Mutating a nanobody against a DUF3793 family protein

The target is a DUF3793 family protein from Eubacteriales, possibly a single domain of it: MPPALEQLLVQHCAPTLLGAKAASLISLSRSVFECPCTLARQLHERFAPSGLCFTVLGGCARRVLLYVYRPALLQKALSCRRAQRILGACGYPLRGELEALLTHLRRRIGADGGFPHEIGLFLDYPPGDVEAFIQTGGAGCKLCGYWKVYTDVEAARRRFARFDDCRARLRHMLAAGQTLSALLEAA

The starting nanobody, numbered sequentially rather than by an antibody scheme: EVQLVESGGGLVQPGGSLRLSCAASGFTISFYVMAWFRQAPGKEREGVSGIYTDDGDAYYADSVKGRFTISSDNAKNTVYLQMNSLRPEDTAVYYCARGLGYILGLFPFGNFAYWGKGTLVTVSS

Predicted complex (target, then binder):
């Protein structure tokens, strides 16, 4: 695993890597990472047996979007009634298998110059906050951290604290001489 | 605590130059998209420029292309905006902002959080 990738994964994906969050998304520079799509496939082959999947959701000439997810957690997060309603309104296949939903998300990412607003569901954000973000275009949130919070501020603060703890724990383990690859395989 | 502190604003004549700085604390800028926005009196806040701090790739609003240059110094945890050939329409409060997590540059105006208090740039006609 390239050191630069390890740093990005620890910084931005630690909750997903430790099983506290269904998914995370990072952007990989093509000037920093040789063949990011090949790297994604290699990571997937290596860690999918541990329940941790890697795939490309999109990109351009300069950057690739790497999606890091736990299929079991993601399926559960997307199955709730409010999430299903939002996905349906955005044209996703109802009760679709996870791969069908991800295929539709890839098309949505390619359709405009920005991310589709419903992508927060695929990042395990609370559906009520995703819905409010869609309705406001991102204006007027009550709290901002890992996502923009519109509904339950206290629940969000607890979740942000858990995510910060995940990052701190991974950094501690790496400082003690463990590698991220070894930590992920041992799970 | 995440903080962004802008500096370098002031009064300048048309055609002049200014360099804005954004000192960041409470996080490491090298993992984020950083951006400058501006808000003229009576107008909506608008994007000016952004930078991917990991590789230095930058983007600009059409109105400032060729005149403004964004840069970062990751060792100093600071983002800069070099503004050249300034025009009266560049008069605004300029804000530094950090992107939401690391989802870089893909949500329009809703992708940025953690704002500084701003620094006023006045280009006198």
């Amino acid at each position: 695993m390239p050191p630069a990738l390890e740093q990005l994964l620890v910084q931005h994906c630690a909750p997903t890597l430790l099983g506290a969050k269904a998914a995370s998304l990072i952007s990989l520079s093509r000037s920093v990472f040789e063949c990011p799509c090949t790297l994604a496939r290699q990571l997937h082959e290596r860690f999918a047996p541990s329940g941790l999947c890697f795939t490309v959701l999109g990109g351009c000439a300069r950057r690739v979007l790497l999606y890091v997810y736990r299929p079991a957690l993601l399926q559960k997060a997307l199955s709730c009634r409010r999430a299903q309603r939002i996905l349906g309104a955005c044209g996703y296949p109802l009760r679709g298998e996870l791969e069908a939903l991800l295929t539709h998300l890839r098309r949505r990412i390619g359709a405009d110059g920005g991310f589709p607003h419903e992508i927060g569901l695929f990042l395990d954000y609370p559906p009520g906050d995703v819905e409010a973000f869609i309705q406001t275009g991102g204006a007027g949130c009550k709290l901002c951290g890992y996502w923009k919070v519109y509904t339950d501020v206290e629940a969000a603060r607890r979740r942000f604290a858990r995510f910060d703890d995940c990052r701190a724990r991974l950094r501690h383990m790496l400082a003690a001489g463990q590698t991220l690859s070894a930590l992920l395989e041992a799970a | 605590e995440v903080q962004l502190v802008e500096s370098g604003g002031g009064l300048v004549q048309p055609g002049g130059s200014l360099r804005l700085s954004c000192a960041a604390s409470g996080f490491t800028i090298s993992f984020y998209v950083m951006a400058w926005f501006r808000q003229a009196p009576g107008k909506e806040r608008e994007g000016v420029s952004g930078i991917y701090t990991d590789d230095g790739d930058a983007y600009y609003a059409d109105s400032v292309k060729g005149r403004f240059t964004i840069s970062s110094d990751n060792a100093k945890n600071t983002v800069y905006l070099q503004m050249n050939s300034l025009r009266p329409e560049d008069t605004a409060v300029y804000y530094c902002a950090r992107g939401l997590g690391y989802i870089l540059g893909l949500f329009p105006f809703g992708n940025f959080a953690y704002w500084g208090k701003g620094t006023l740039v006045t280009v006198s006609s």

All structures and binding effects described here are inferred by computation, not measured.

Q: What does Y52→E/D57→Q/G110→L/Y114→L do to the starting nanobody?

A: It scores far below the start, which remains the current lead. In CDR2, Y52 rests against the target's R63 and D57 forms a salt bridge with its R62. In CDR3, G110 and Y114 hydrogen-bond to the target's K148 and C144. The mutant has no reliable pose, so the loss cannot be traced to one position.

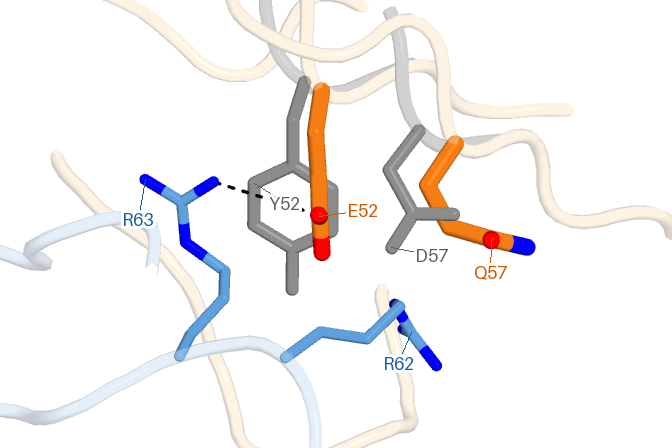
Y52→E/D57→Q beside target R62 and R63, with old side chains in gray, new ones in orange and target residues in blue. These views use one predicted model apiece and draw its polar contacts as dashes; the discussion ignores those that don't recur across predictions.

Q: How does Y52→E/D54→N/F107→P/Y114→R fare?

A: Affinity is expected to fall sharply, and the mutations are dropped. They remove the charge that pairs D54 with target R63, along with the rings touching target R63, F115 and C144. Glutamate at 52 might seem a natural partner for arginine, but again no dependable pose emerges.

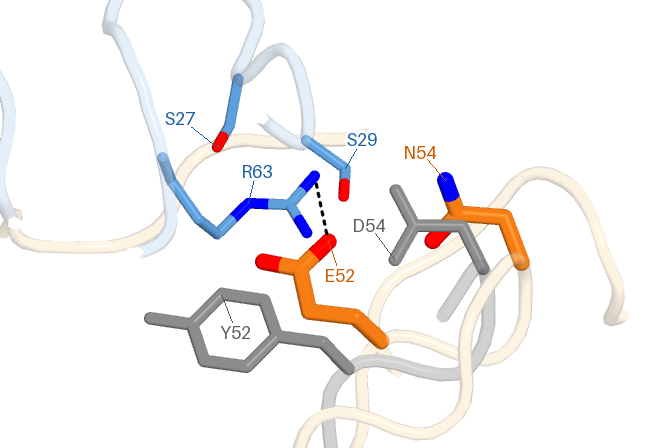
Y52→E/D54→N near target S27, S29 and R63.

Q: What comes of F31→Y in CDR1 with I103→V/L104→F/N111→Y in CDR3?

A: This design scores above the start and becomes the current lead. L104 only grazed target R63, whereas F104 lies against target G59, L65 and F115. N111 had no stable partner, whereas Y111 packs against target F115, H117 and F133 and hydrogen-bonds to H117. Meanwhile Y31 loses its packing on target Q7, and V103 gives up target F115. Covering a largely hydrophobic patch with aromatic rings plausibly explains the gain, though no mutation is tested alone.

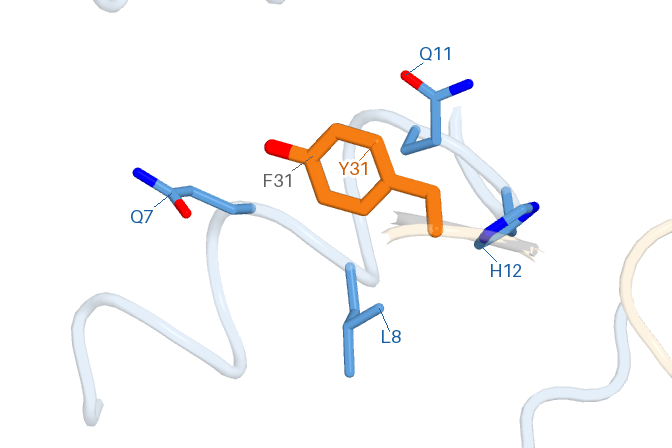
F31→Y beside target Q7, L8, Q11 and H12.

Q: Does P108→R in CDR3 make a difference?

A: It scores level with the current lead and is not kept. Proline has no lasting target contact, and arginine adds a hydrogen bond to the backbone of target F115. The cost of desolvating and ordering a long, charged side chain may cancel that benefit.

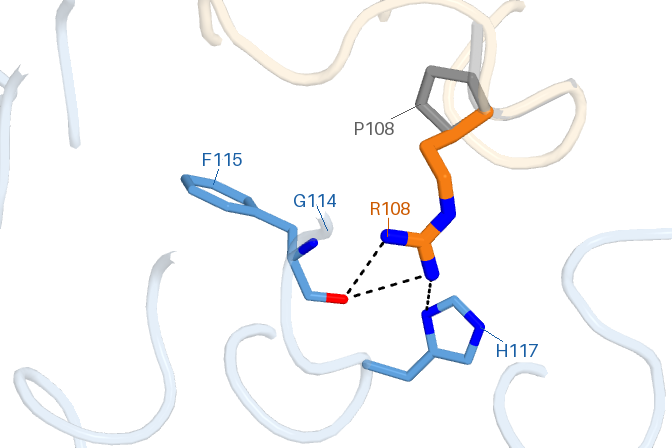
P108→R near target G114, F115 and H117.

Q: What about Y114→L on its own?

A: It is expected to reduce affinity, so tyrosine stays. Y114 only brushes target C144 and G145 here, and leucine has no consistent contact. Elsewhere, Y31 gains a hydrogen bond to target Q7 and F104 leaves target G59. These small changes do not fully explain the drop, though leucine cannot make the hydrogen bond to C144 seen in the starting design.

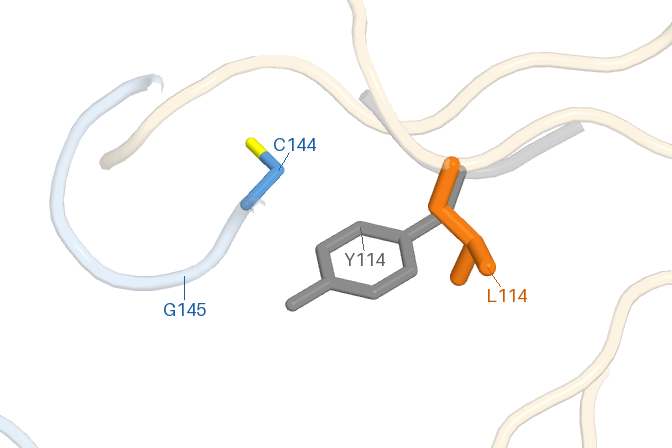
Y114→L beside target C144 and G145.

Q: How does the round with Y52→S/G110→Q/F112→A/Y114→F turn out?

A: It lands far below the current lead and is discarded. Q110 reaches target H117, F133 and G137, F114 settles against target C144, and the backbones at 110 and 112 still bond to target K148. However, S52 barely reaches target R63. Losing the ring at 52 may matter, as may losing the one at 112, which could support the loop.

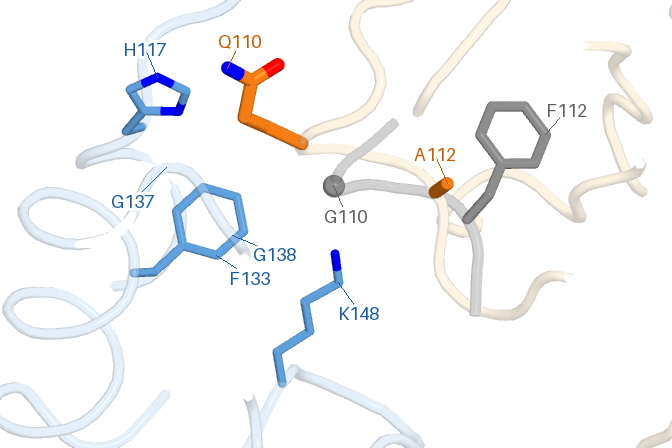
G110→Q/F112→A near target H117, F133, G137 and K148.

Q: What happens when F104→W enlarges a CDR3 ring?

A: Predicted affinity hardly moves, and F104 is retained. Tryptophan keeps the contacts with target G59, L65 and F115 and extends to C60. The site seems to have room for the larger ring without rewarding it.

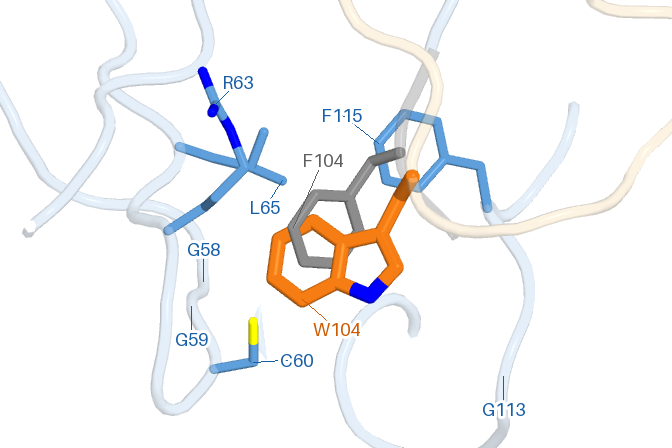
F104→W among target G59, C60, L65 and F115.

Q: Where does Y32→F/D55→T/G110→Y/Y111→A leave the design?

A: Far below the current lead, so none of it carries forward. F32 still meets target H12 but lacks the hydroxyl that bonded to Q11. T55 loses the aspartate's hydrogen bond to target S29 and salt bridge to R63. A111 abandons the aromatic patch. Y110 takes over target H117 and F133 and bonds to the F115 backbone, but loses the bond to K148. Moving the ring over by one residue apparently cannot offset these combined losses.

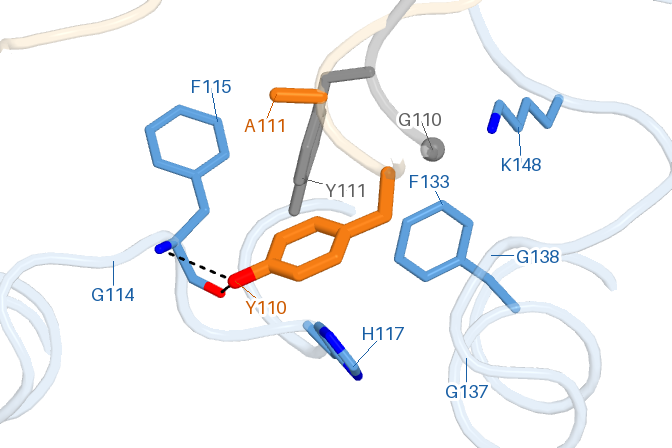
G110→Y/Y111→A near target F115, H117, F133 and K148.

Q: What is the effect of Y52→F alone?

A: The two designs score about the same, and Y52 stays. Phenylalanine rests on target R63 as tyrosine does, although Y102 slips off target L25 and F104 off target G59. This suggests the hydroxyl is dispensable when a ring still lies against the arginine.

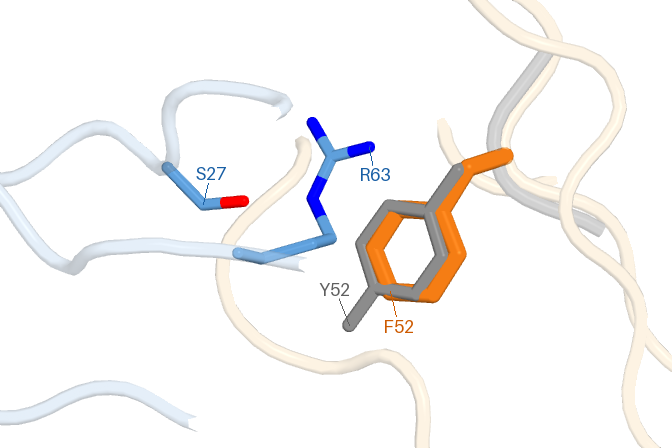
Y52→F beside target S27 and R63.

Q: And S30→L, in CDR1?

A: This mutation is expected to enhance affinity and joins the current lead. S30 had no regular contact, while L30 hydrogen-bonds to target Q11 through its backbone. CDR2 also resettles: D55 trades packing on target S29 for V32, D57 adds a salt bridge to target R63, and the A58 backbone bonds to target R62. Y32 loses its bond to target Q11, and D54 its bridge to R63. Since the leucine side chain packs on no target residue, the benefit is probably indirect, through how the loops sit.

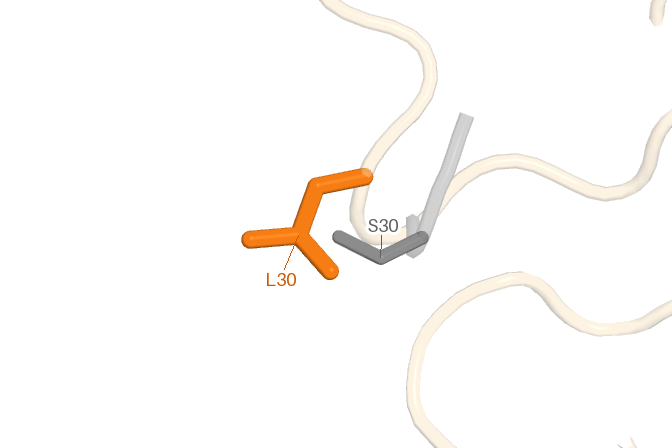
S30→L, with no target residue close enough to be drawn.

Q: What does trimming CDR3 with A113→G do?

A: Little changes in predicted affinity, and alanine is kept. Its methyl group sits against target C144, while glycine only skims C144 and K148. That small contact appears to contribute little.

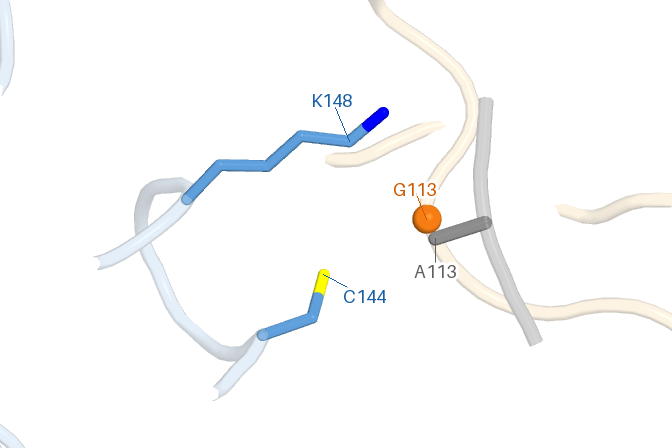
A113→G beside target C144 and K148.

Q: How about adding a methyl group with G99→A?

A: The result is a near tie, leaving the current lead unchanged. Neither residue holds a contact with the target. Y32 regains its bond to target Q11 and V103 meets target F115, but D55 loses its bond to target S29, changes that may balance out.

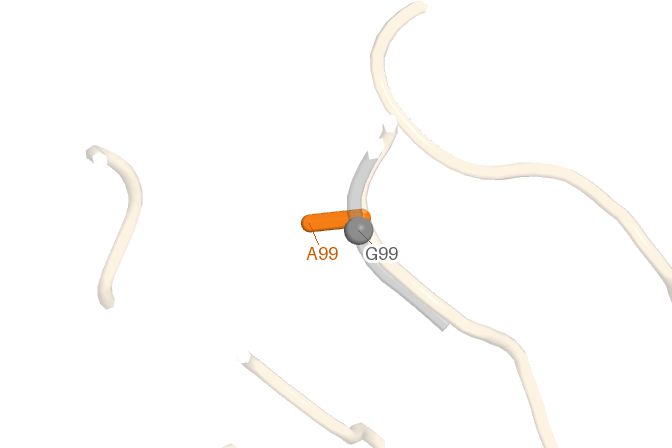
G99→A, with no target residue near enough to be shown.

Q: What follows from Y31→F/V103→I/F104→P/Y111→N, which restores the starting residues at 31, 103 and 111?

A: A large reduction in affinity is expected, and the set is rejected. F31 loses the hydroxyl's bond to target Q7 but keeps its backbone bonds, and I103 touches target L25 as valine did. P104, however, scarcely meets target F115, and N111 leaves the aromatic patch for target G145 and Y146. The pose shifts, undoing the CDR2 contacts gained with L30. This fits an anchoring role for the rings at 104 and 111, although proline could also distort the loop.

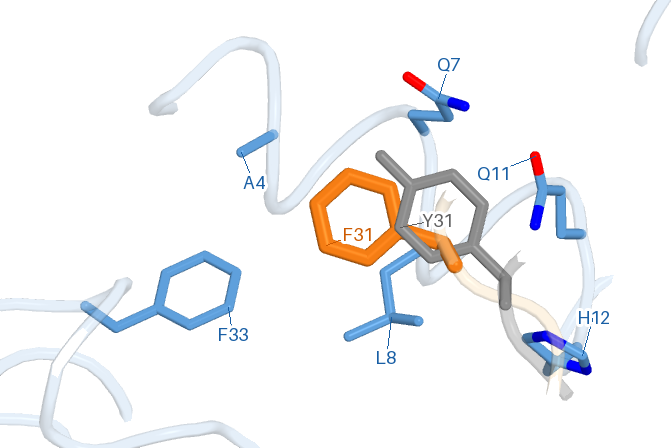
Y31→F beside target A4, Q7, L8, Q11 and H12.

Q: Does F109→W in CDR3 change anything?

A: It scores on a par with the current lead and is not adopted. F109 lightly touches target G137, A139 and K148, and tryptophan packs more firmly on A139. So small a partner probably offers little surface to bury.

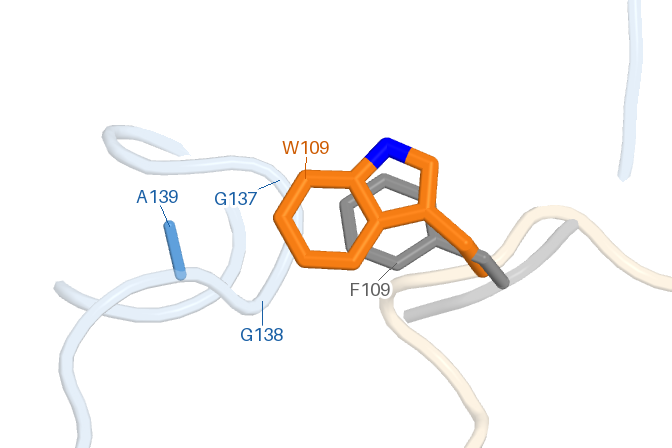
F109→W near target G137, G138 and A139.

Q: What does lengthening a CDR2 acid with D55→E do?

A: It scores below the current lead, so aspartate remains. Glutamate keeps the same hydrogen bond to target S29, packing on V32 and salt bridge to R63. The loss appears in CDR3, where Y102 no longer makes its backbone-to-backbone bond with target S27. The longer side chain may nudge the nanobody away from that strand.

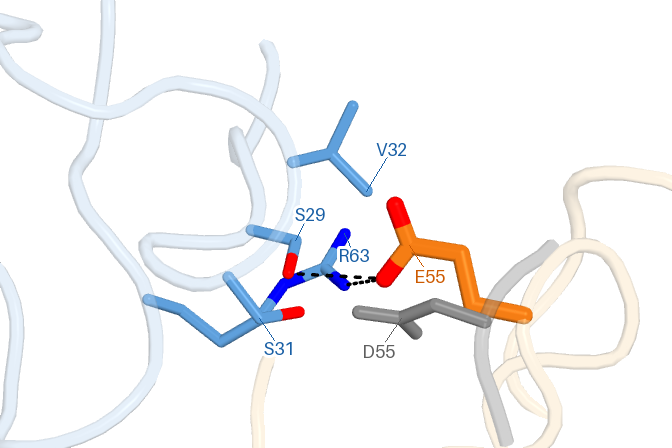
D55→E among target S29, S31, V32 and R63.

Q: How does Y52→K/L100→F/Y102→G/Y114→F compare?

A: Its score falls far below that of the current lead, which stands. With no trustworthy pose, only the old contacts offer clues. Lysine brings a positive charge to where Y52 met target R63, and phenylalanine adds bulk where L100 met target K148. Glycine removes the ring that lay on target L8 and H12, and F114 lacks the hydroxyl that bonded to the backbone of target C144. Any of these could contribute.

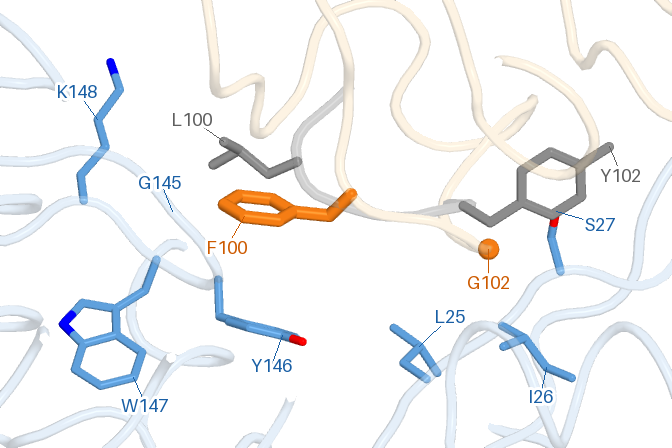
Y102→G/L100→F near target L25, S27, Y146 and K148.

The best design overall carries S30→L/F31→Y/I103→V/L104→F/N111→Y. It scores far above the start, and its interface is predicted with confidence: EVQLVESGGGLVQPGGSLRLSCAASGFTILYYVMAWFRQAPGKEREGVSGIYTDDGDAYYADSVKGRFTISSDNAKNTVYLQMNSLRPEDTAVYYCARGLGYVFGLFPFGYFAYWGKGTLVTVSS

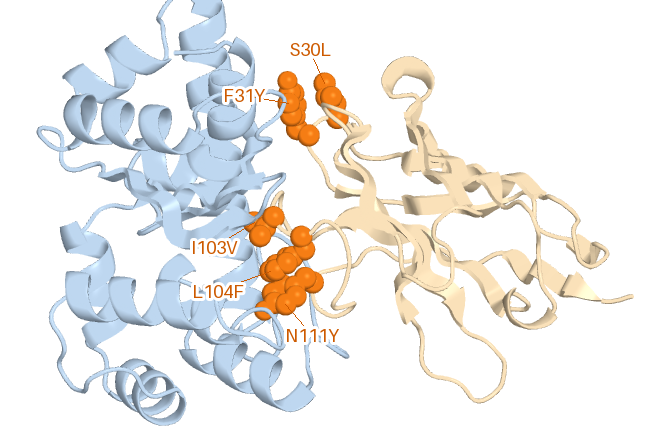
The final complex, with the target in pale blue, the nanobody in pale orange and side chains that differ from the start as orange spheres.

The predictions favor a binder that covers the target's F115, H117 and F133 with aromatic rings: phenylalanine or tryptophan at 104 and tyrosine at 111, though that pair's benefit is inferred from combined mutations. At the target's R62 and R63, they favor an aromatic at 52 and acids at 55 and 57, with aspartate preferred over glutamate at 55. Along the target's Q7, L8, Q11 and H12, the favored design places rings at 31, 32 and 102, with leucine preferred over serine at 30. Backbone bonds from 102 to target S27, and from 110 and 112 to target K148, complete the modelled interface, together with tyrosine at 114 beside target C144.

The predictions disfavor leucine at 114 and combinations that strip the rings from 52, 102, 104 or 111. Extra bulk at 99 or 109, or an arginine at 108, brings no expected gain, so a new contact alone is not enough reason to keep a mutation.